A binder for this site on 6-carboxy-5,6,7,8-tetrahydropterin synthase from Ignavibacteriota faces mixed chemistry. Greasy leucine and isoleucine side chains lie beside glycines, histidines and charged groups, so covering the nonpolar surface also means accommodating polar atoms that would otherwise bond with water.

Target sequence: MKIAKEFRWEMGHRLQCHKGKCYNLHGHSYKLLVEFSGGIEDNGMVLDYFDVKEIVGPIVEELDHAVIIYNKDTALLEAIKNLNSAHVVVNFESTAENLCRYFLKKIKEAKLPSNITDIMVKVYETENTYAEESVCLIDYSNHD

The starting design is a helical minibinder of 64 residues: SREADAAYYEVLEQLKNFLRARLARLLREGGPQREIDSVQAQIEKTMKAMADFVQEVAEREANQ

Structure prediction before any mutation:
Amino acid sequence: MKIAKEFRWEMGHRLQCHKGKCYNLHGHSYKLLVEFSGGIEDNGMVLDYFDVKEIVGPIVEELDHAVIIYNKDTALLEAIKNLNSAHVVVNFESTAENLCRYFLKKIKEAKLPSNITDIMVKVYETENTYAEESVCLIDYSNHD
Amino acid sequence: SREADAAYYEVLEQLKNFLRARLARLLREGGPQREIDSVQAQIEKTMKAMADFVQEVAEREANQ
Repeated sequence: MKIAKEFRWEMGHRLQCHKGKCYNLHGHSYKLLVEFSGGIEDNGMVLDYFDVKEIVGPIVEELDHAVIIYNKDTALLEAIKNLNSAHVVVNFESTAENLCRYFLKKIKEAKLPSNITDIMVKVYETENTYAEESVCLIDYSNHD
Repeated sequence: SREADAAYYEVLEQLKNFLRARLARLLREGGPQREIDSVQAQIEKTMKAMADFVQEVAEREANQ
């Protein structure tokens, strides 16, 4: 059985220049769709939506109204620090694909109930464009 | 360096434009007044930083 919750935030970013092509700092109204797969517990739920909000909400809140900064973008990092503006520093280009990996890592670090077997995330930069990734929580390269 | 100064100023200009676009969206969508005020204050701070940086660079160039 699958349940899902959507989260939304405003965030600025830019991708690093390469081969003489730079992207300007710009913002998106991001959407995160988080899907949990698992068995239905005795309370009739896979995972309580309040618990989903408590796990995922703080991750989104840290990004909300912030600029996400690739740590190799030293000019942007210096400017944001000098302005004392809300930001998050990361070691990856802030593509929708890498944001999916970021969210999965953060959610996986949470202590999830044992009935949860899979997490899927979609990160939308626009209404119609998204990246998607999933992880199986019980499949850690099964070795004897 | 002059290249580093140009890059830094361009970042401040991009931040200003980003914040202006954010303000426009908040106004269009009827966002919370506290967020509108916060973004307006950030725009003012960024514009002041741009003006201060131009002055700082001009003073450094004059001393070469």

All structures here are computed, and each effect reflects how a structure prediction model rates the interface rather than any measurement. Every round makes replacements in the binder and compares the variant with the reference, meaning the best design so far.

## Round 1: position 22

With p.Arg22Thr in helix 1, the design is predicted to bind worse. Arg22 rests against the target's His65, whereas the shorter threonine finds no lasting partner. Binder Arg25 also loses its hydrogen bond to target Ser29, and binder Glu35 stops packing against His65, so arginine's reach may help organize this polar area. Arg22 stays.

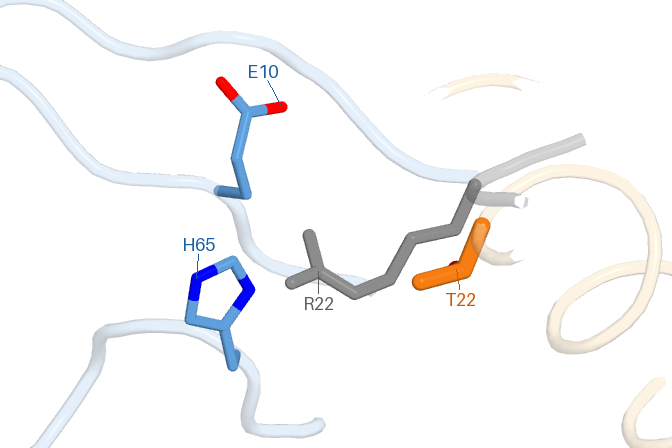
The p.Arg22Thr replacement near target Glu10 and His65, with the old side chain gray, the new one orange and target residues blue. These views use one predicted model apiece and draw its polar contacts as dashes; the text follows the consensus of the predictions, so the two can differ.

## Round 2: position 35

The helix 2 variant p.Glu35Pro is predicted to bind about as well as the reference and is not kept. Glu35 touches and hydrogen-bonds to target His65, but also sits near the negative charge of target Asp64. Proline has none of these interactions, so a lost attraction and a relieved repulsion may cancel.

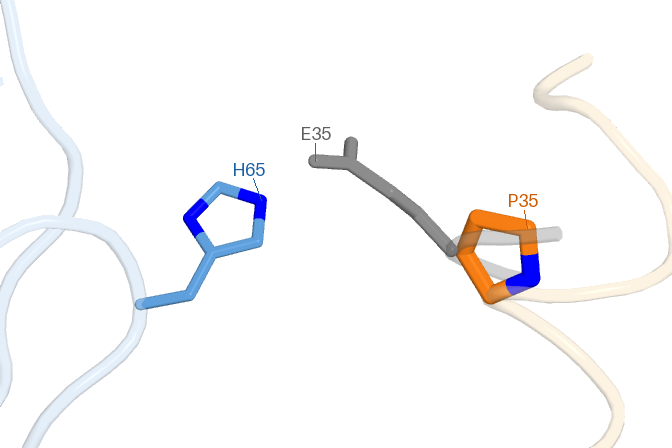
The p.Glu35Pro replacement beside target His65.

## Round 3: positions 8 and 11

Combining p.Tyr8Leu and p.Val11Gln gives a design predicted to bind far worse. In the reference's first helix, Tyr8 lies against target Glu78 and Ala79 and hydrogen-bonds to Asn82, while Val11 covers target Ala75 and Leu76. The variant cannot be placed reliably. Leucine lacks the hydroxyl and glutamine brings an amide to a nonpolar patch, so either could be responsible. Both are dropped.

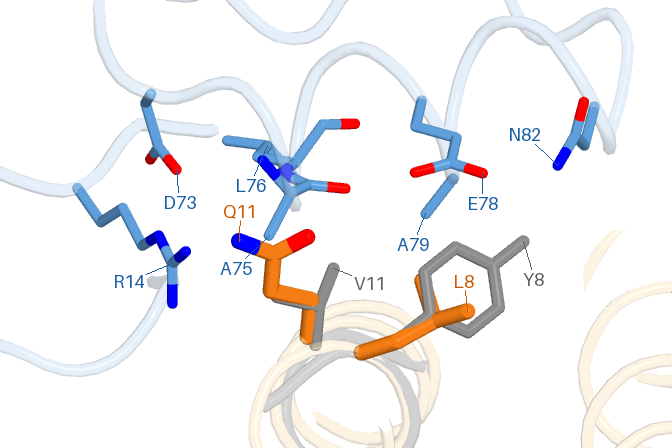
The p.Tyr8Leu and p.Val11Gln variant laid onto the reference pose, near target Ala75, Leu76, Glu78, Ala79 and Asn82.

## Round 4: positions 8 and 14

A variant carrying p.Tyr8Ile and p.Gln14Ile is predicted to bind far worse, and the reference stands. Binder Gln14, in helix 1, hydrogen-bonds to the target's Arg14, Asn24 and Leu25 backbone. Isoleucine side chains can replace neither those bonds nor the one from Tyr8. That is a plausible cause, although the variant has no trustworthy pose to inspect.

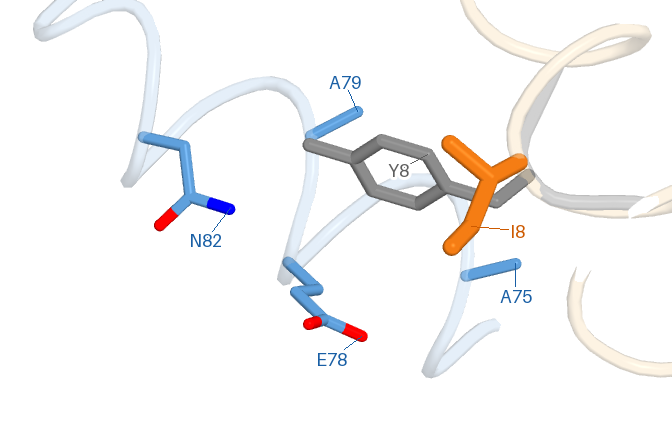
The p.Tyr8Ile replacement overlaid on the reference pose, with target Ala75, Glu78, Ala79 and Asn82.

## Round 5: positions 14 and 18

After p.Gln14Met and p.Phe18Asp, the design is predicted to bind far worse. Phe18, in helix 1, lies across target Gly12, Leu25, His26 and Gly27, where the glycines leave room for a flat ring. Aspartate would be costly to bury there, and methionine lacks the amide of Gln14. Both changes may contribute to the variant's uncertain placement, and neither is kept.

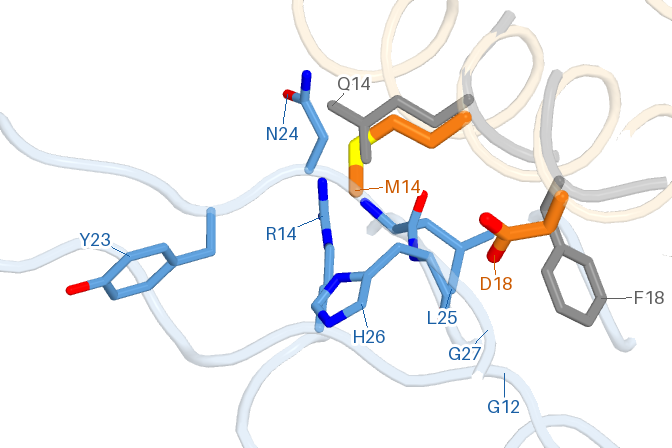
The p.Gln14Met and p.Phe18Asp variant superimposed on the reference pose, near target Gly12, Arg14, Asn24, Leu25, His26 and Gly27.

## Round 6: position 35

Predicted binding is essentially unchanged by p.Glu35Ser. Serine gives up the contact with target His65 and removes the charge near Asp64, while binder Gln14 loses its hydrogen bond to target Asn24. Together with the proline result, this suggests Glu35 contributes little overall. The starting design remains the reference.

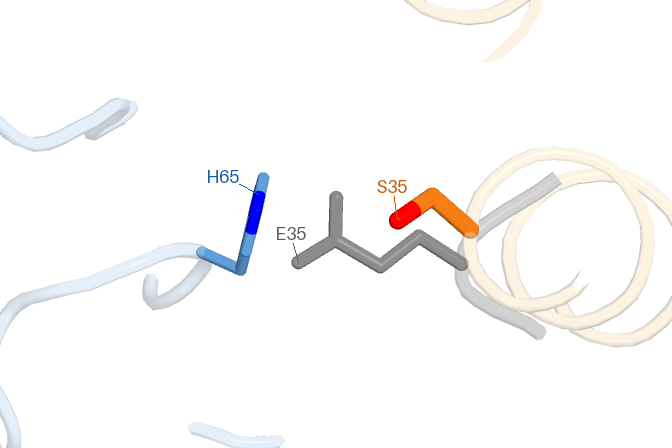
The p.Glu35Ser replacement next to target His65.

## Round 7: position 15

With p.Leu15Phe in helix 1, the design is predicted to bind far better. Leucine contacts target Leu25 and Ile80; phenylalanine keeps both and extends to Leu83 and Ser85. Binder Val11 now also meets target Ala79, and binder Leu12 meets target Leu83. The larger ring probably fills a mostly hydrophobic hollow that leucine leaves partly empty. This variant becomes the reference.

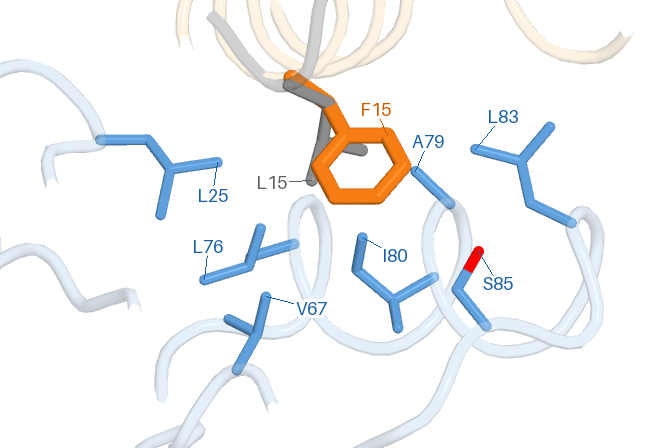
The p.Leu15Phe replacement among target Leu25, Val67, Ile80, Leu83 and Ser85.

## Round 8: positions 11 and 45

The double variant p.Val11Ile and p.Lys45Val is predicted to bind worse and is set aside. In helix 2, Lys45 leans on target Leu83 and hydrogen-bonds to its backbone; valine only grazes it. Ile11 keeps valine's contacts and adds target Arg14, but binder Gln14 loses its bond to that arginine. Binder Phe18 also loses target Leu25, although Phe15 gains target Val67. Crowding at 11, lost reach at 45, or both could explain the decline.

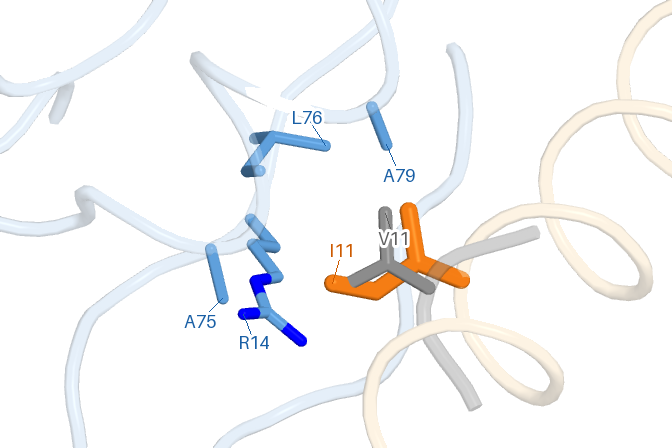
The p.Val11Ile replacement facing target Arg14, Ala75, Leu76 and Ala79.

## Round 9: positions 11 and 45

Pairing p.Val11Tyr with p.Lys45Ala yields a design predicted to bind far worse, so neither carries forward. No dependable binding mode emerges. Tyrosine may be too bulky for the space valine occupies against target Ala75, Leu76 and Ala79, while alanine cannot supply lysine's hydrogen bond to target Leu83.

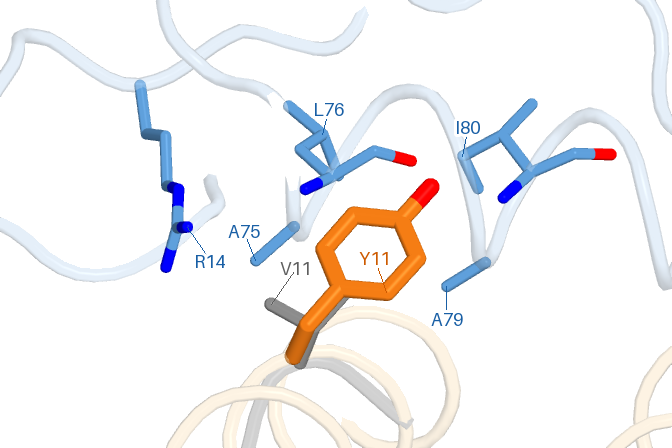
The p.Val11Tyr replacement laid onto the reference pose, with target Arg14, Ala75, Leu76, Ala79 and Ile80.

## Round 10: position 18

The p.Phe18Tyr variant is predicted to bind much like the reference, which is retained. Tyrosine covers the same target residues, Gly12, Leu25, His26 and Gly27, and binder Arg22 gains a hydrogen bond to target His65. The shared ring seems to do the work, with the hydroxyl tolerated.

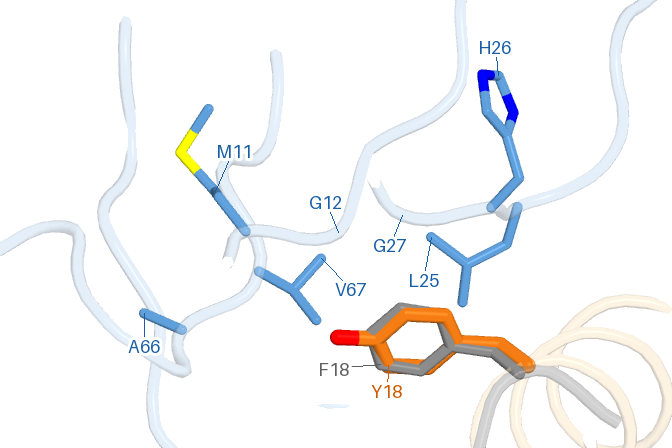
The p.Phe18Tyr replacement over target Gly12, Leu25, His26 and Gly27.

## Round 11: positions 15 and 25

Together, p.Phe15Tyr and p.Arg25Ser leave predicted binding about level. Tyr15 preserves the ring's packing and adds a hydrogen bond to target Ser85. Further along helix 1, serine forfeits arginine's salt bridge to target Glu10 and its hydrogen bond to Ser29. A gain may offset a loss, or both effects may be small. Neither replacement is adopted.

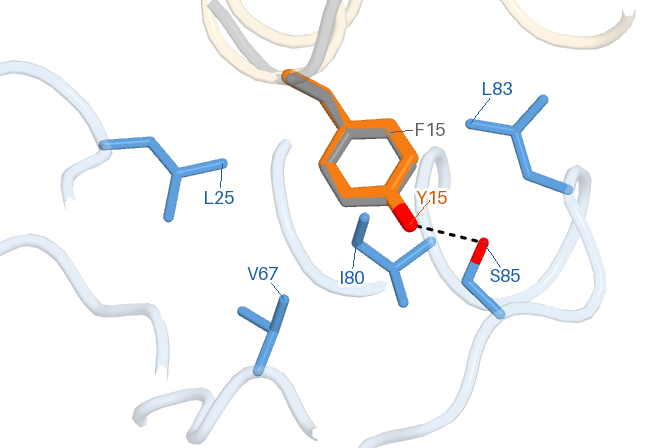
The p.Phe15Tyr replacement with target Leu25, Val67, Ile80, Leu83 and Ser85.

## Round 12: position 48

With p.Lys48Gln, the design is predicted to bind about the same. Neither side chain at this helix 2 position holds a contact with the target, which probably explains why removing the charge matters little. The reference is unchanged.

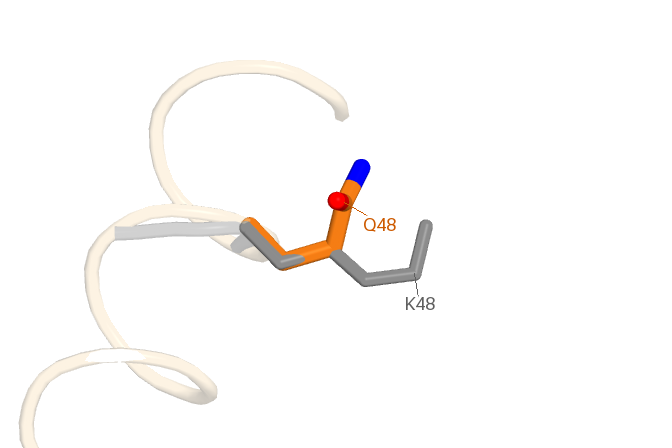
The p.Lys48Gln replacement, with no target residue near enough to draw.

## Round 13: positions 11 and 18

The combination of p.Val11Ala and p.Phe18Tyr is predicted to bind better and becomes the reference. Ala11 retains target Ala75 and Leu76 but releases Ala79, and Tyr18 keeps phenylalanine's contacts. Elsewhere, binder Leu12 gains target Ala79, Phe15 gains target Val67, and Thr46 regains target Leu83.

Because tyrosine alone makes little difference in round 10, the comparison points to alanine, by itself or in concert with Tyr18. A smaller side chain may let the helix settle so that its neighbors fit more closely.

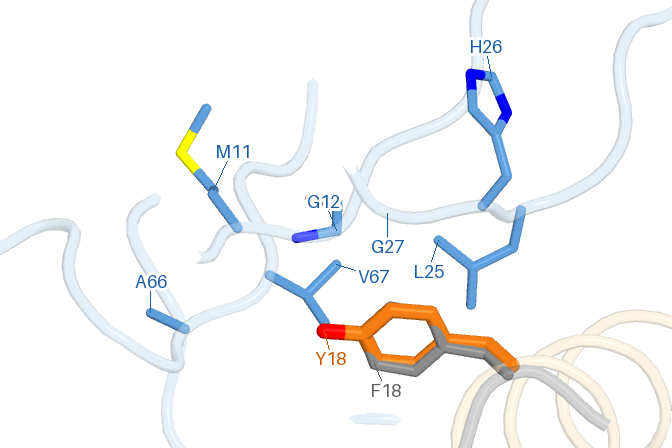
The p.Phe18Tyr replacement beside target Met11, Gly12, Leu25, His26 and Gly27.

## Round 14: positions 6 and 34

Introducing p.Ala6Arg in helix 1 and p.Arg34Lys in helix 2 makes no appreciable difference to predicted binding. Neither position engages the target consistently before or after, so both appear to lie outside the interface. The replacements are not retained.

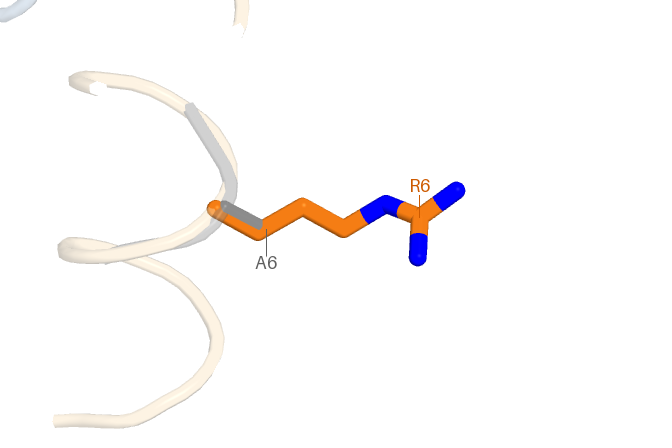
The p.Ala6Arg replacement, with no target residue within drawing range.

## Round 15: positions 18 and 45

A design with p.Tyr18Trp and p.Lys45Arg is predicted to bind worse, leaving the reference in place. Tryptophan picks up target Met11 and Val67 but leaves Gly27. Arg45 only brushes target Leu83, without lysine's backbone bond, and binder Ala11 loses target Ala75. The larger ring may shift the helix, or arginine may fit poorly despite conserving the charge; this pair cannot separate the two.

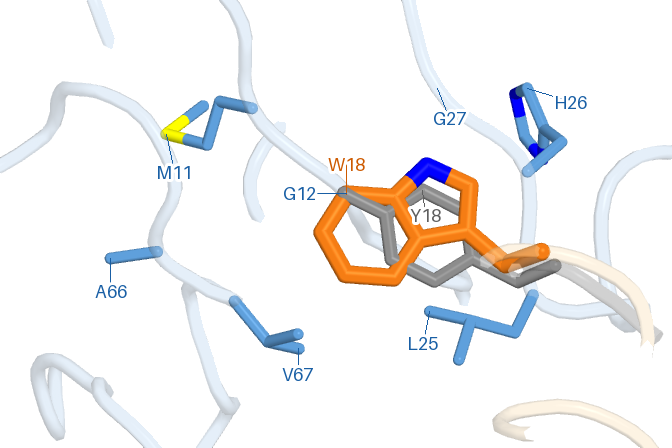
The p.Tyr18Trp replacement near target Met11, Gly12, Leu25, His26, Gly27 and Val67.

## Round 16: positions 8 and 15

With p.Tyr8Val and p.Phe15Val, the binder is predicted to bind far worse. Val8 touches target Ala75 and Glu78 but loses Ala79 and the Asn82 hydrogen bond. Val15 keeps target Leu25 and Leu83 while losing Val67, Ile80 and Ser85. Valine probably leaves space unfilled, and its branched shape is also less favorable in helices. Both aromatic residues stay.

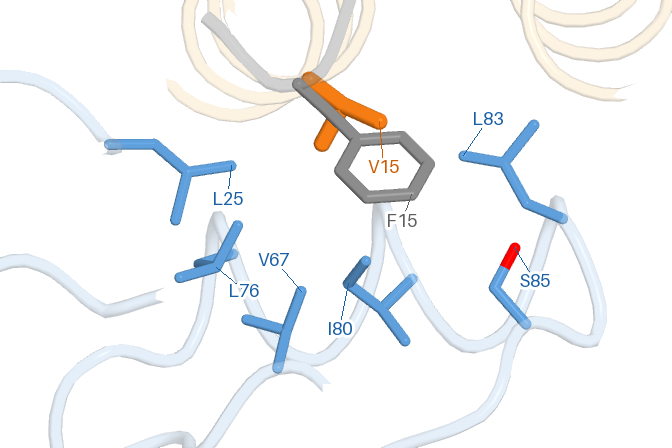
The p.Phe15Val replacement amid target Leu25, Val67, Ile80, Leu83 and Ser85.

## Round 17: position 18

The p.Tyr18Ala variant is predicted to bind far worse and is discarded. Without the ring spanning target Gly12, Leu25, His26 and Gly27, the binder has no convincing placement. As a lone replacement, this is the clearest evidence that position 18 matters, presumably because a methyl group cannot cover that surface.

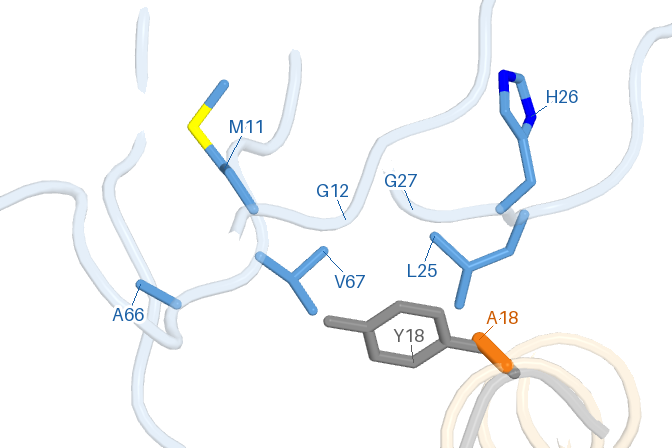
The p.Tyr18Ala replacement overlaid on the reference pose, with target Gly12, Leu25, His26 and Gly27.

## Round 18: positions 35 and 46

Combining p.Glu35Ala and p.Thr46Tyr in helix 2 produces a design predicted to bind far worse. In the reference, Glu35 hardly reaches target His65, while Thr46 sits against target Leu83. Earlier tolerance at 35 makes crowding by tyrosine the likelier cause, but that replacement is not tested alone and the variant's pose is unreliable. Neither is kept.

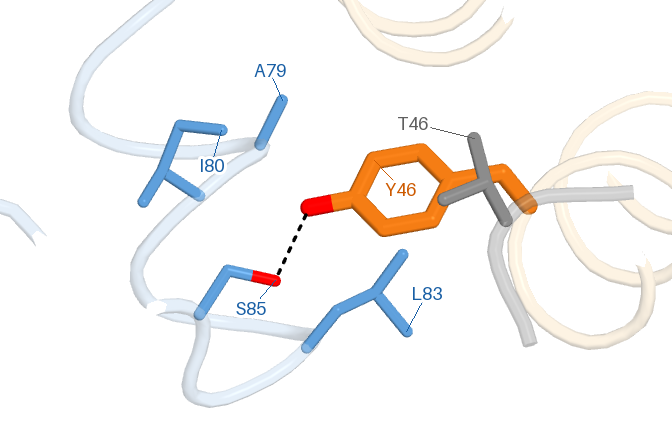
The p.Thr46Tyr replacement near target Ala79, Ile80, Leu83 and Ser85.

## Round 19: positions 7 and 12

The helix 1 variant with p.Ala7Val and p.Leu12Ile is predicted to bind worse and is not adopted. Either residue at 7 merely skims target Ala75. Leu12 nestles against target Ala79 and Leu83, whereas isoleucine keeps only a faint contact with Ala79. That lost packing may explain the result, though adding two side chains that branch next to the backbone could also strain the helix.

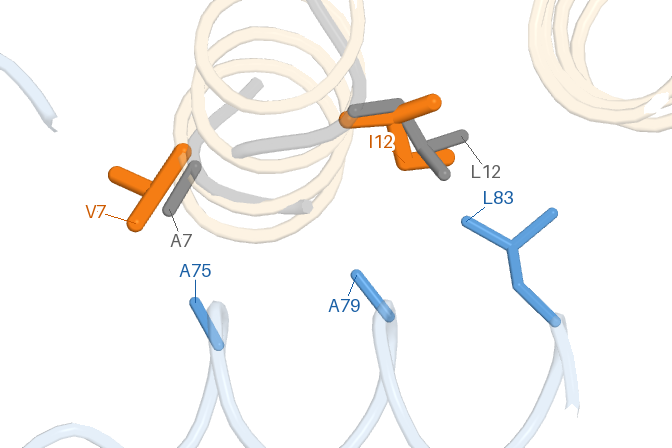
The p.Ala7Val and p.Leu12Ile replacements beside target Ala75, Ala79 and Leu83.

## What the predictions favor

The best design of the series comes from round 13. It carries p.Val11Ala, p.Leu15Phe and p.Phe18Tyr, has a confidently modelled interface, and is predicted to bind far better than the start.

Its sequence: SREADAAYYEALEQFKNYLRARLARLLREGGPQREIDSVQAQIEKTMKAMADFVQEVAEREANQ

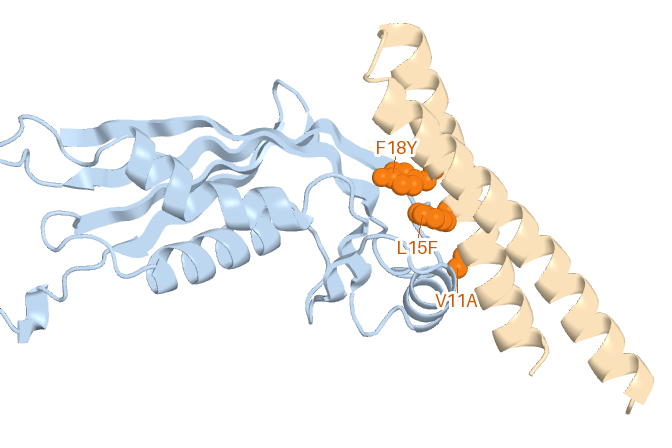
The whole final complex, with the target pale blue, the binder pale orange and side chains that differ from the start as orange spheres.

The predictions favor an interface carried mainly by helix 1, with aromatic rings at binder positions 15 and 18. Phenylalanine at 15 suits the patch formed by target Leu25, Val67, Ile80 and Leu83, and either phenylalanine or tyrosine at 18 suits the surface around target Gly12 and Gly27. Against the target's helix, the preferred arrangement is a small alanine at 11 beside leucine at 12.

Around that core, the favored binder keeps Tyr8 bonded to target Asn82, Gln14 bonded to the target's loops, and Lys45 and a compact Thr46 against target Leu83. The evidence for these positions, as for 11 and 12, comes from paired replacements. Binder Arg22 is supported by a single replacement, while the value of the Arg25 salt bridge remains unresolved. Binder positions 6, 34, 35 and 48 appear permissive.

The predictions argue against shrinking the rings at 15 or 18 and against shortening Arg22. Less directly, they disfavor bulk at 11 or 46, charge or tryptophan at 18, and nonpolar replacements for the hydrogen-bonding side chains at 8, 14 and 45.